# Shaping a minibinder for a dinitrogenase iron-molybdenum cofactor protein

The target is the dinitrogenase iron-molybdenum cofactor protein from Clostridiaceae.

Target sequence: MRIAVAVTGDIISDHFGHCENYQVFELENGEIIKEENHKNPGHAPGITPPIFVAGLNVEAAIGGTVGQGAVDVMKEAGVDVILGVSGDPRTAAKDYAAGKLSTDADAIKKCGNC

Starting binder: SDEDEEIEKYAKILENFLLRVYKRKKKSESAFKYVYDAIESDSDKNPRYKKKMKKRIEKVKKKLEKLEEEEKS

Here is the predicted structure of the unmutated complex.
């Protein structure tokens, strides 16, 4: 199970698309067995945040807020999008794998820039 | 070159995305349009970069077209 978390300053980023890094955690039996750090490409050529994250081959993406367009793109690629999450990235990844995380409906914004 | 390494890296990301959409939906035409539009809208990259990226994505498109034909047979 591979889970991406948007990270800024070593905590879950409020801005899924404007984070410093996407950290990918691989979990087995509720334990993290591998961690990857992927610098946000930012200005990457033709790469949008949802495409980038889905292209990391993750089952889920975790962050604070993001626009509905980005959610739709990740869902098209089979990525479960979990929003309204804060705190420690590793704790969030473990909580998702344990079935303890769900999307906060208020975290979804209509803003195209989110 | 650094540009060629960047092209290779991000072409792989785009390929992974397109394959995931195909595996889920068994079609990918709208996802390809989204990717092509994202490449064209990037004002900071030169035409050489965009041309190479589109060539890489076209290879992915041909691979998927072959898979679609095989699944219908």
């Amino acid at each position: 199970m591979r889970i991406a978390v948007a990270v800024t300053g070593d905590i879950i980023s409020d801005h899924f698309g404007h984070c410093e890094n996407y950290q990918v955690f691989e979990l087995e039996n509720g334990e993290i067995i591998k961690e990857e750090n992927h610098k946000n490409p930012g200005h990457a050529p033709g790469i949008t945040p949802p495409i980038f994250v889905a292209g990391l081959n993750v089952e889920a993406a975790i962050g604070g807020t993001v626009g509905q367009g980005a959610v739709d793109v990740m869902k098209e690629a089979g990525v479960d999008v979990i929003l309204g999450v804060s705190g420690d990235p590793r704790t969030a990844a473990k909580d998702y794998a344990a079935g303890k995380l769900s999307t906060d409906a208020d975290a979804i914004k209509k803003c195209g820039n989110c | 070159s650094d540009e060629d390494e960047e092209i290779e890296k991000y072409a792989k990301i785009l390929e992974n995305f397109l394959l995931r959409v195909y595996k889920r939906k068994k079609k990918s035409e709208s996802a390809f349009k989204y990717v092509y539009d994202a490449i064209e809208s990037d004002s900071d990259k030169n035409p050489r970069y965009k041309k190479k990226m589109k060539k890489r994505i076209e290879k992915v498109k041909k691979k998927l077209e072959k898979l679609e034909e095989e699944e219908k047979s």

All structures and binding effects here come from computation, not measurement.

## The first two helices

The binder's L14 rests against target I47, and its V21 against target E76 and A77. Does binding survive L14V and V21S intact?

Prediction: Yes, essentially intact. Both smaller side chains only graze the target, suggesting that neither original contact is essential. The starting design remains the current lead.

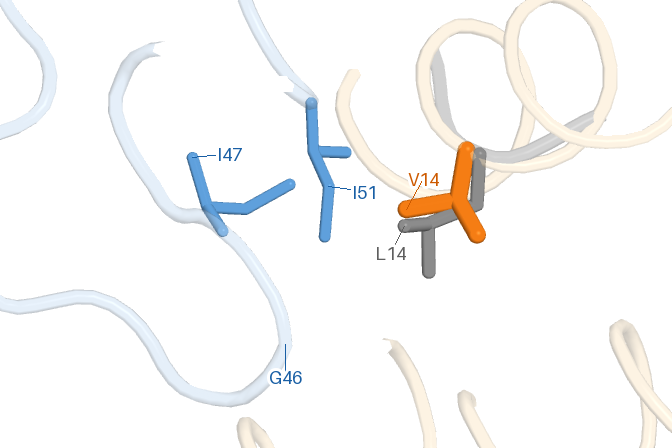
L14V beside target G46, I47 and I51, with the old side chain gray, the new one orange and target residues blue. In every panel, a dashed line is a polar contact in that particular model; the description keeps to bonds found in a majority of the models.

On binder helix 2, A38 touches target G46. Would A38L be a step backward?

Prediction: No, a step forward. Leucine keeps G46 and also reaches target T48, while binder I13 picks up target I47. The longer nonpolar side chain probably covers loop surface that alanine leaves exposed. This design becomes the current lead.

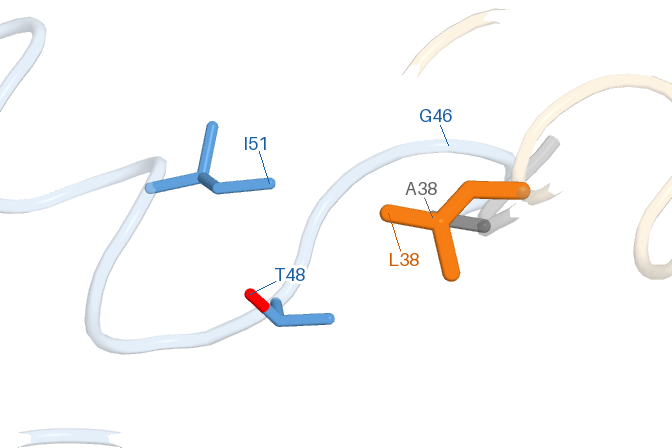
A38L beside target G46, T48 and I51.

## The face of helix 1

Binder R20 hydrogen-bonds to the backbone of target V58 and A77. Suppose we swap in R20D. Would that be an upgrade?

Prediction: No, a major downgrade. Aspartate instead meets target G55 and bonds to the backbone of N57. Binder R24 takes over the old hydrogen bonds, but Y10 and I13 lose some packing. A short acid probably cannot replace arginine's long reach toward backbone carbonyls.

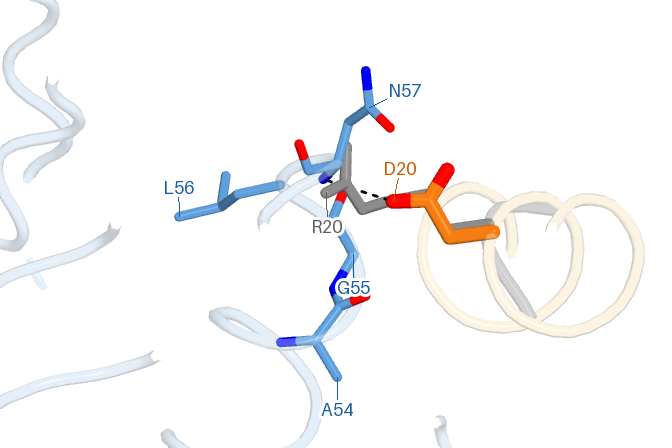
R20D beside target A54, G55, L56 and N57, with the old binder laid onto the new pose.

Binder Y10 contacts target P41, A44, I47 and F52, while I13 nestles among target I47, I51, F52, G55 and L56. Binder L38 covers target G46 and T48, and D42 touches target P45. What should we expect from Y10H, I13R, L38R and D42S?

Prediction: Probably much weaker binding. H10 keeps only I47, R13 only F52 and R38 only G46, while S42 still touches P45. Putting polar and charged groups on a greasy surface is the likely problem, though no single mutation can be blamed.

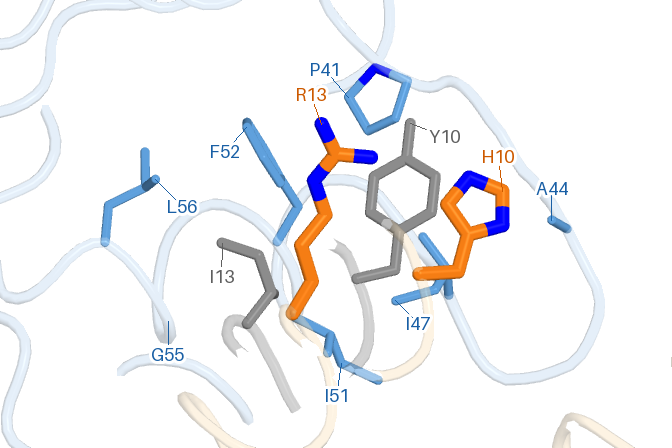
I13R and Y10H beside target P41, A44, I47, I51, F52, G55 and L56.

The current lead still has R20 bonded to target V58 and A77. What's R20F likely to do to binding?

Prediction: Likely diminish it sharply. No reliable bound structure emerges. Phenylalanine, like aspartate, has no side-chain hydrogen-bond donor, which may explain both results.

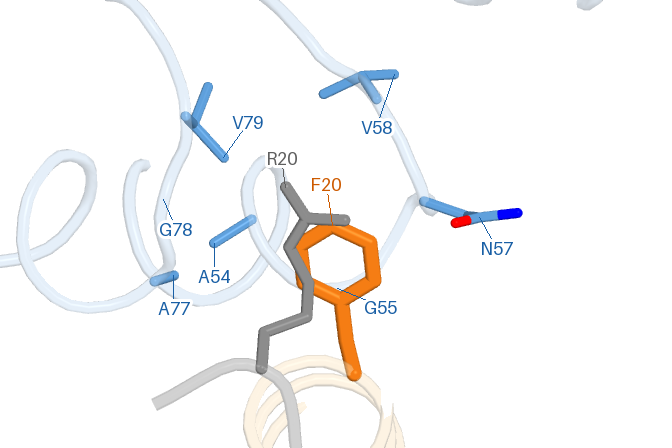
R20F beside target A54, G55, N57, V58, A77, G78 and V79.

Binder Y10 lies against target P41, A44, I47 and F52, and F17 against target I51, A54, V73 and A77. If the current lead acquires Y10F and F17I, which way does binding move?

Prediction: Steeply downward, most likely. The binder cannot be placed with confidence. Losing the ring at position 17 could leave a hydrophobic patch underfilled, but tyrosine's missing hydroxyl may matter too.

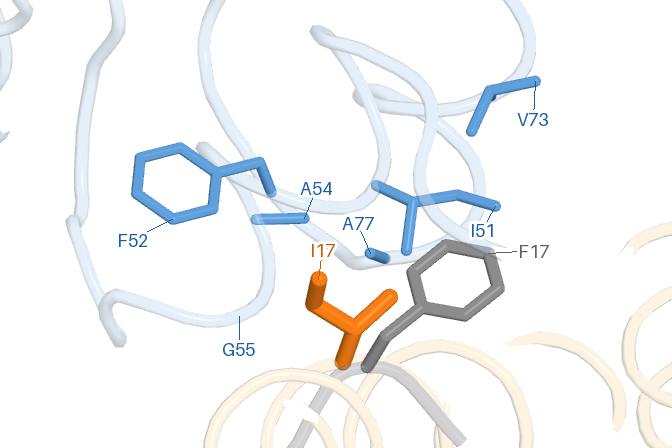
F17I beside target I51, F52, A54, G55, V73 and A77, with the variant laid onto the earlier pose.

Binder I13 occupies the patch around target I51 and F52, while V21 touches target A77. Does binding survive I13Y and V21N intact?

Prediction: No, it weakens greatly, and the new contacts are too uncertain to read. Since position 21 tolerates polar serine in an earlier design, crowding by the tyrosine is a plausible cause.

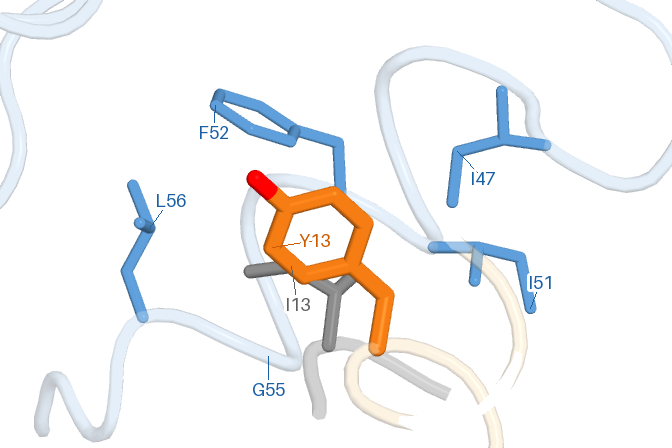
I13Y beside target I47, I51, F52, G55 and L56.

Now take binder V21 alone, still touching target A77. Would V21Y be a step backward?

Prediction: No, more like standing still. Tyrosine leans on target E76 instead, suggesting that this position has room for different sizes. The current lead keeps valine.

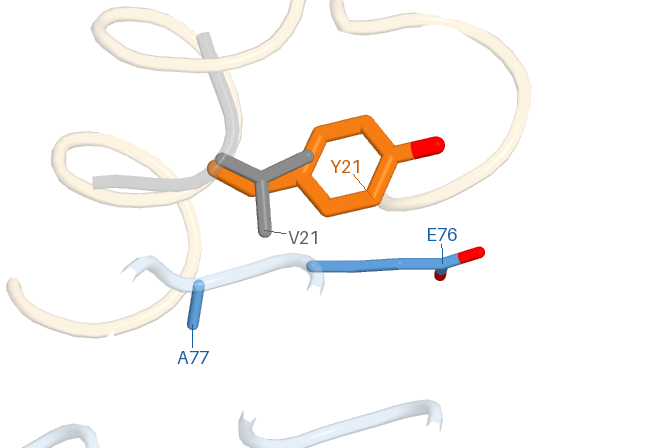
V21Y beside target E76 and A77.

Binder L14 meets target I47, and F17 spans target I51, A54, V73 and A77. Would swapping in L14V and F17M be an upgrade?

Prediction: No, a downgrade. Valine keeps I47, but methionine loses V73 and A77, and binder I13 sheds packing too. With L14V tolerated earlier, the likelier cause is a flexible chain replacing the broad phenylalanine ring.

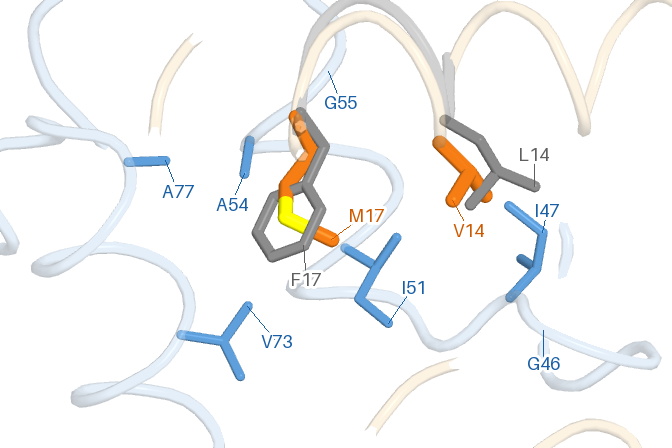
F17M and L14V beside target G46, I47, I51, A54, G55, V73 and A77.

## The loop, the central patch and the rim

Neither F32 on binder helix 2 nor K45 in the following loop has steady contact with the target. What should we expect from F32V and K45Y?

Prediction: Probably stronger binding. Y45 lies against target H43, A44 and P45, while V32 stays out of contact. Binder I39 and K50 also reach P45, and D42 shifts from P45 to H43. The ring's broad surface plausibly drives the gain, though it is not tested alone. Both mutations enter the current lead.

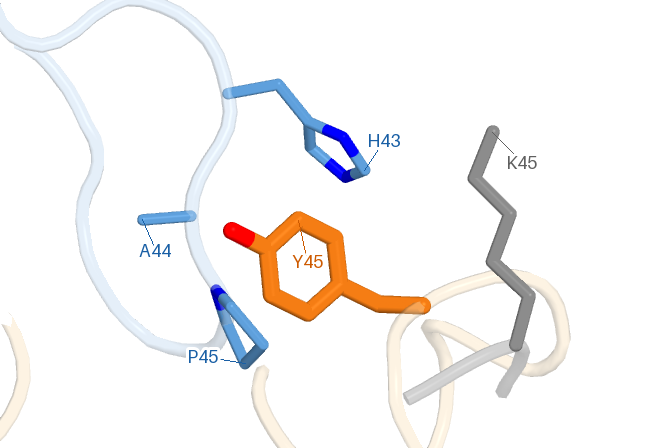
K45Y beside target H43, A44 and P45, with the old binder laid onto the new pose.

Binder E6 has no steady target partner, whereas Y10, I13 and F17 cover the target from P41 across I51 to A77. What are E6R, Y10R, I13L and F17S likely to do to binding?

Prediction: Likely diminish it severely. No dependable pose is found. Removing both aromatic rings probably strips away much of the hydrophobic contact, but the individual effects cannot be separated.

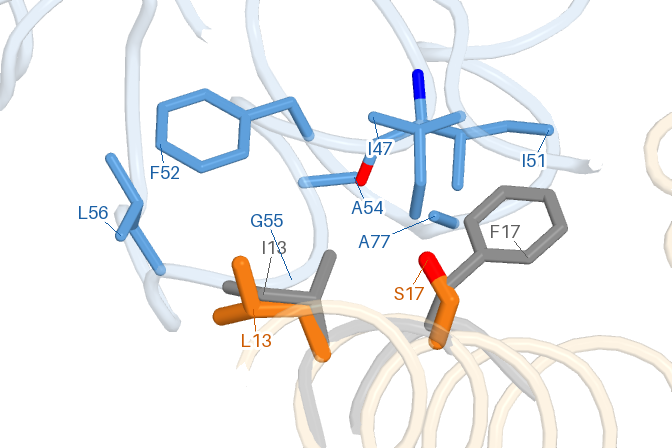
I13L and F17S beside target I47, I51, F52, A54, G55, L56 and A77, with the variant laid onto the earlier pose.

Binder R24 skims target K75 through G78, and K50 on helix 3 touches target P45. If the current lead acquires R24K and K50E, which way does binding move?

Prediction: Downward, most likely. K24 bonds to the backbone of target K75 and touches E76 and G78, but E50 leaves P45, and binder R20, V21 and K25 lose some packing. Those losses may outweigh the gains.

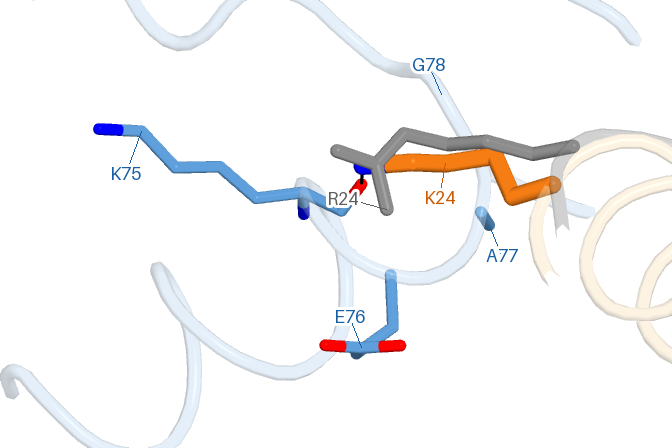
R24K beside target K75, E76, A77 and G78.

Binder K25 forms a salt bridge with target E76. Does binding survive K25L intact?

Prediction: Yes, about unchanged, although leucine makes no lasting target contact. Salt bridges exposed to water often contribute little, which may be the case here. The current lead keeps lysine.

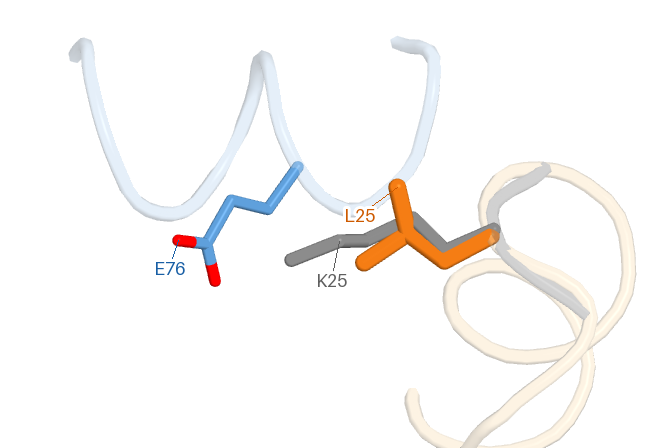
K25L beside target E76.

On binder helix 3, Y49 rests against target P45. Would Y49D be a step backward?

Prediction: Yes, binding worsens. Aspartate hardly reaches P45, and binder K50 loses that contact while M53 gains it. A charged group is probably a poor neighbor for proline's nonpolar ring.

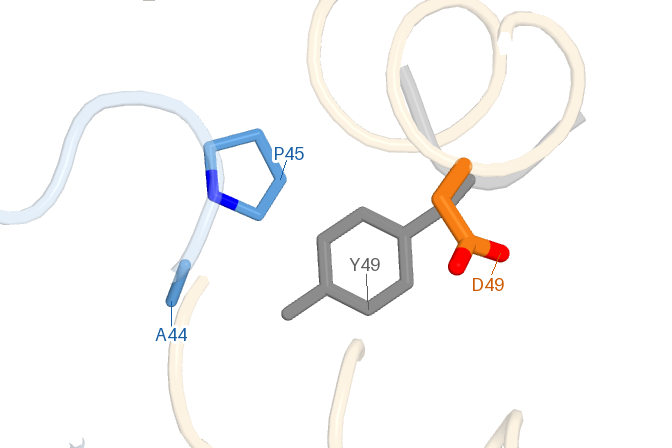
Y49D beside target A44 and P45.

Binder D42 hydrogen-bonds to target H43, Y49 touches target P45, and helix 3's K61 and E65 have no steady target contacts. Suppose we swap in D42A, Y49I, K61R and E65K. Is that an upgrade?

Prediction: Yes, an upgrade. A42 trades H43 for packing against P45, I49 only brushes P45, and R61 and K65 remain out of contact. No mutation earns the credit alone, but nonpolar surroundings may suit this proline. That would make Y49D's problem its charge more than its missing ring. All four mutations join the current lead.

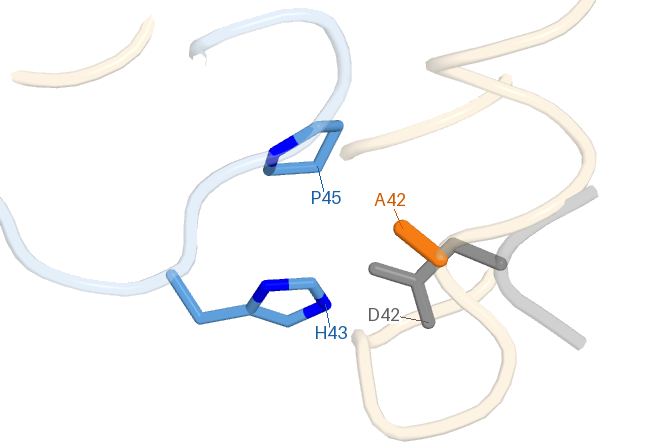
D42A beside target H43 and P45.

## Across the helical bundle

Binder I13 covers the patch around target I51, and N16 bonds to target G55's backbone and touches N57. Binder L14 and L38 together line target G46 through T48. What should we expect from I13F, L14Q, N16V and L38Y?

Prediction: Probably far weaker binding. Q14 and Y38 gain hydrogen bonds to the backbone of target G46 and I47, respectively. However, F13 loses I51, V16 loses N57 and the G55 bond, and packing around target P45 thins. The new bonds apparently cannot pay for the disturbed fit.

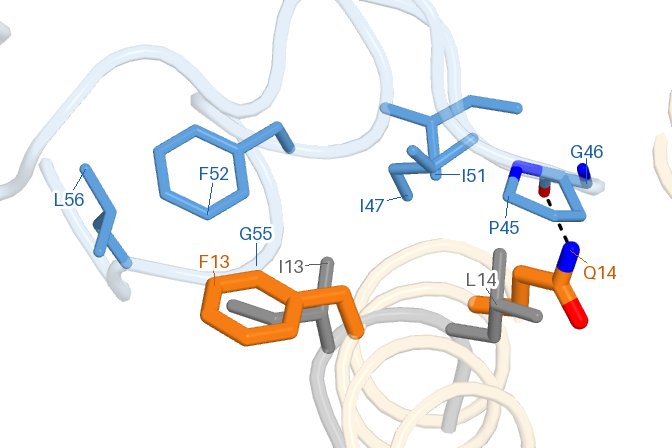
I13F and L14Q beside target P45, G46, I47, I51, F52, G55 and L56.

K54 on binder helix 3 makes no steady target contact. What's K54R likely to do to binding?

Prediction: Likely nothing. Arginine keeps the charge and also stays off the target, so the interface presumably feels little difference. The current lead stands.

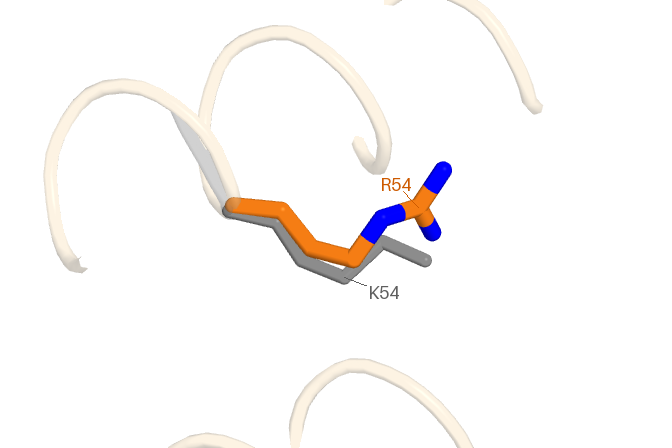
K54R, with no target residue close enough to draw.

Binder Y10 touches target P41, A44 and I47, and N16 bonds to target G55. Binder K25 pairs with target E76, and I39 meets target P45. If the current lead acquires Y10F, N16Y, K25R and I39Q, which way does binding move?

Prediction: Far downward, most likely. F10 and R25 preserve their contacts, but Y16 touches G55 without the hydrogen bond, Q39 leaves P45 to graze target G46, and binder I13 loses target I51. Positions 16 and 39 look like the cause, although Y10F cannot be cleared.

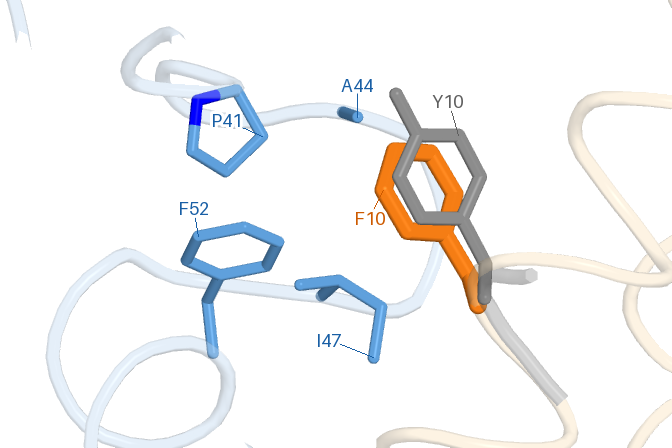
Y10F beside target P41, A44, I47 and F52.

Binder V21 touches target A77, K25 pairs with target E76, L38 covers target G46 and T48, and K50 meets target P45. Does binding survive V21K, K25R, L38Q and K50F intact?

Prediction: No, it weakens drastically. K21 and R25 both form salt bridges with E76, but Q38 makes only glancing contact, and F50 and binder I39 are off P45. Extra charge pairing seems a poor substitute for packing against the target loop.

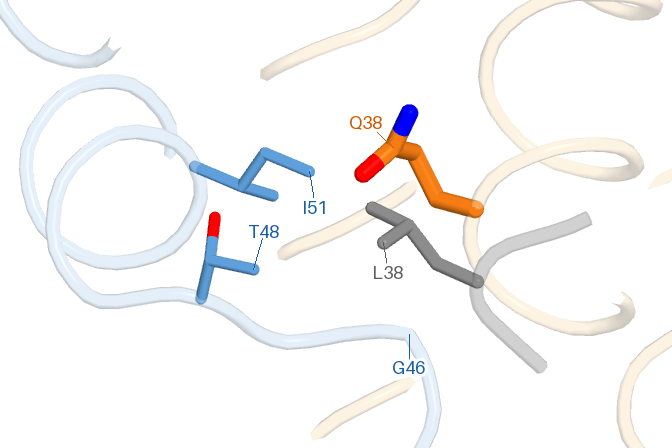
L38Q beside target G46, T48 and I51.

## The whole interface

The best design carries F32V, A38L, D42A, K45Y, Y49I, K61R and E65K. It is predicted to bind far better than the starting binder, with a confidently modelled interface.

Final sequence: SDEDEEIEKYAKILENFLLRVYKRKKKSESAVKYVYDLIESASDYNPRIKKKMKKRIEKVRKKLKKLEEEEKS

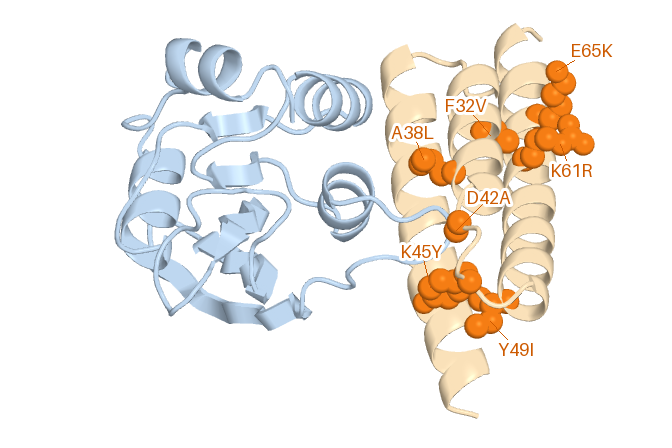
The final complex, with the target pale blue, the binder pale orange and side chains that differ from the start as orange spheres.

The predictions favor a hydrophobic stripe on binder helix 1: aromatic Y10 against target P41, A44 and I47, branched I13 against target I51 and F52, and F17's ring reaching target V73 and A77. Beside it, they favor side chains that hydrogen-bond to the target backbone, with N16 at G55 and R20 at V58 and A77. The case for R20 is clearest, because it rests on single mutations.

Along the target's H43 to T48 loop, they favor broader, mostly nonpolar packing. Binder L38 helps on its own, while aromatic Y45 and small A42 arrive within improved combinations, joining I39 and K50 around target P45.

Binder positions 21 and 25 look more forgiving. The predictions argue against charged or bulky residues at 13, losing the ring at 17, aspartate at 49, and giving up close packing for extra salt bridges or hydrogen bonds.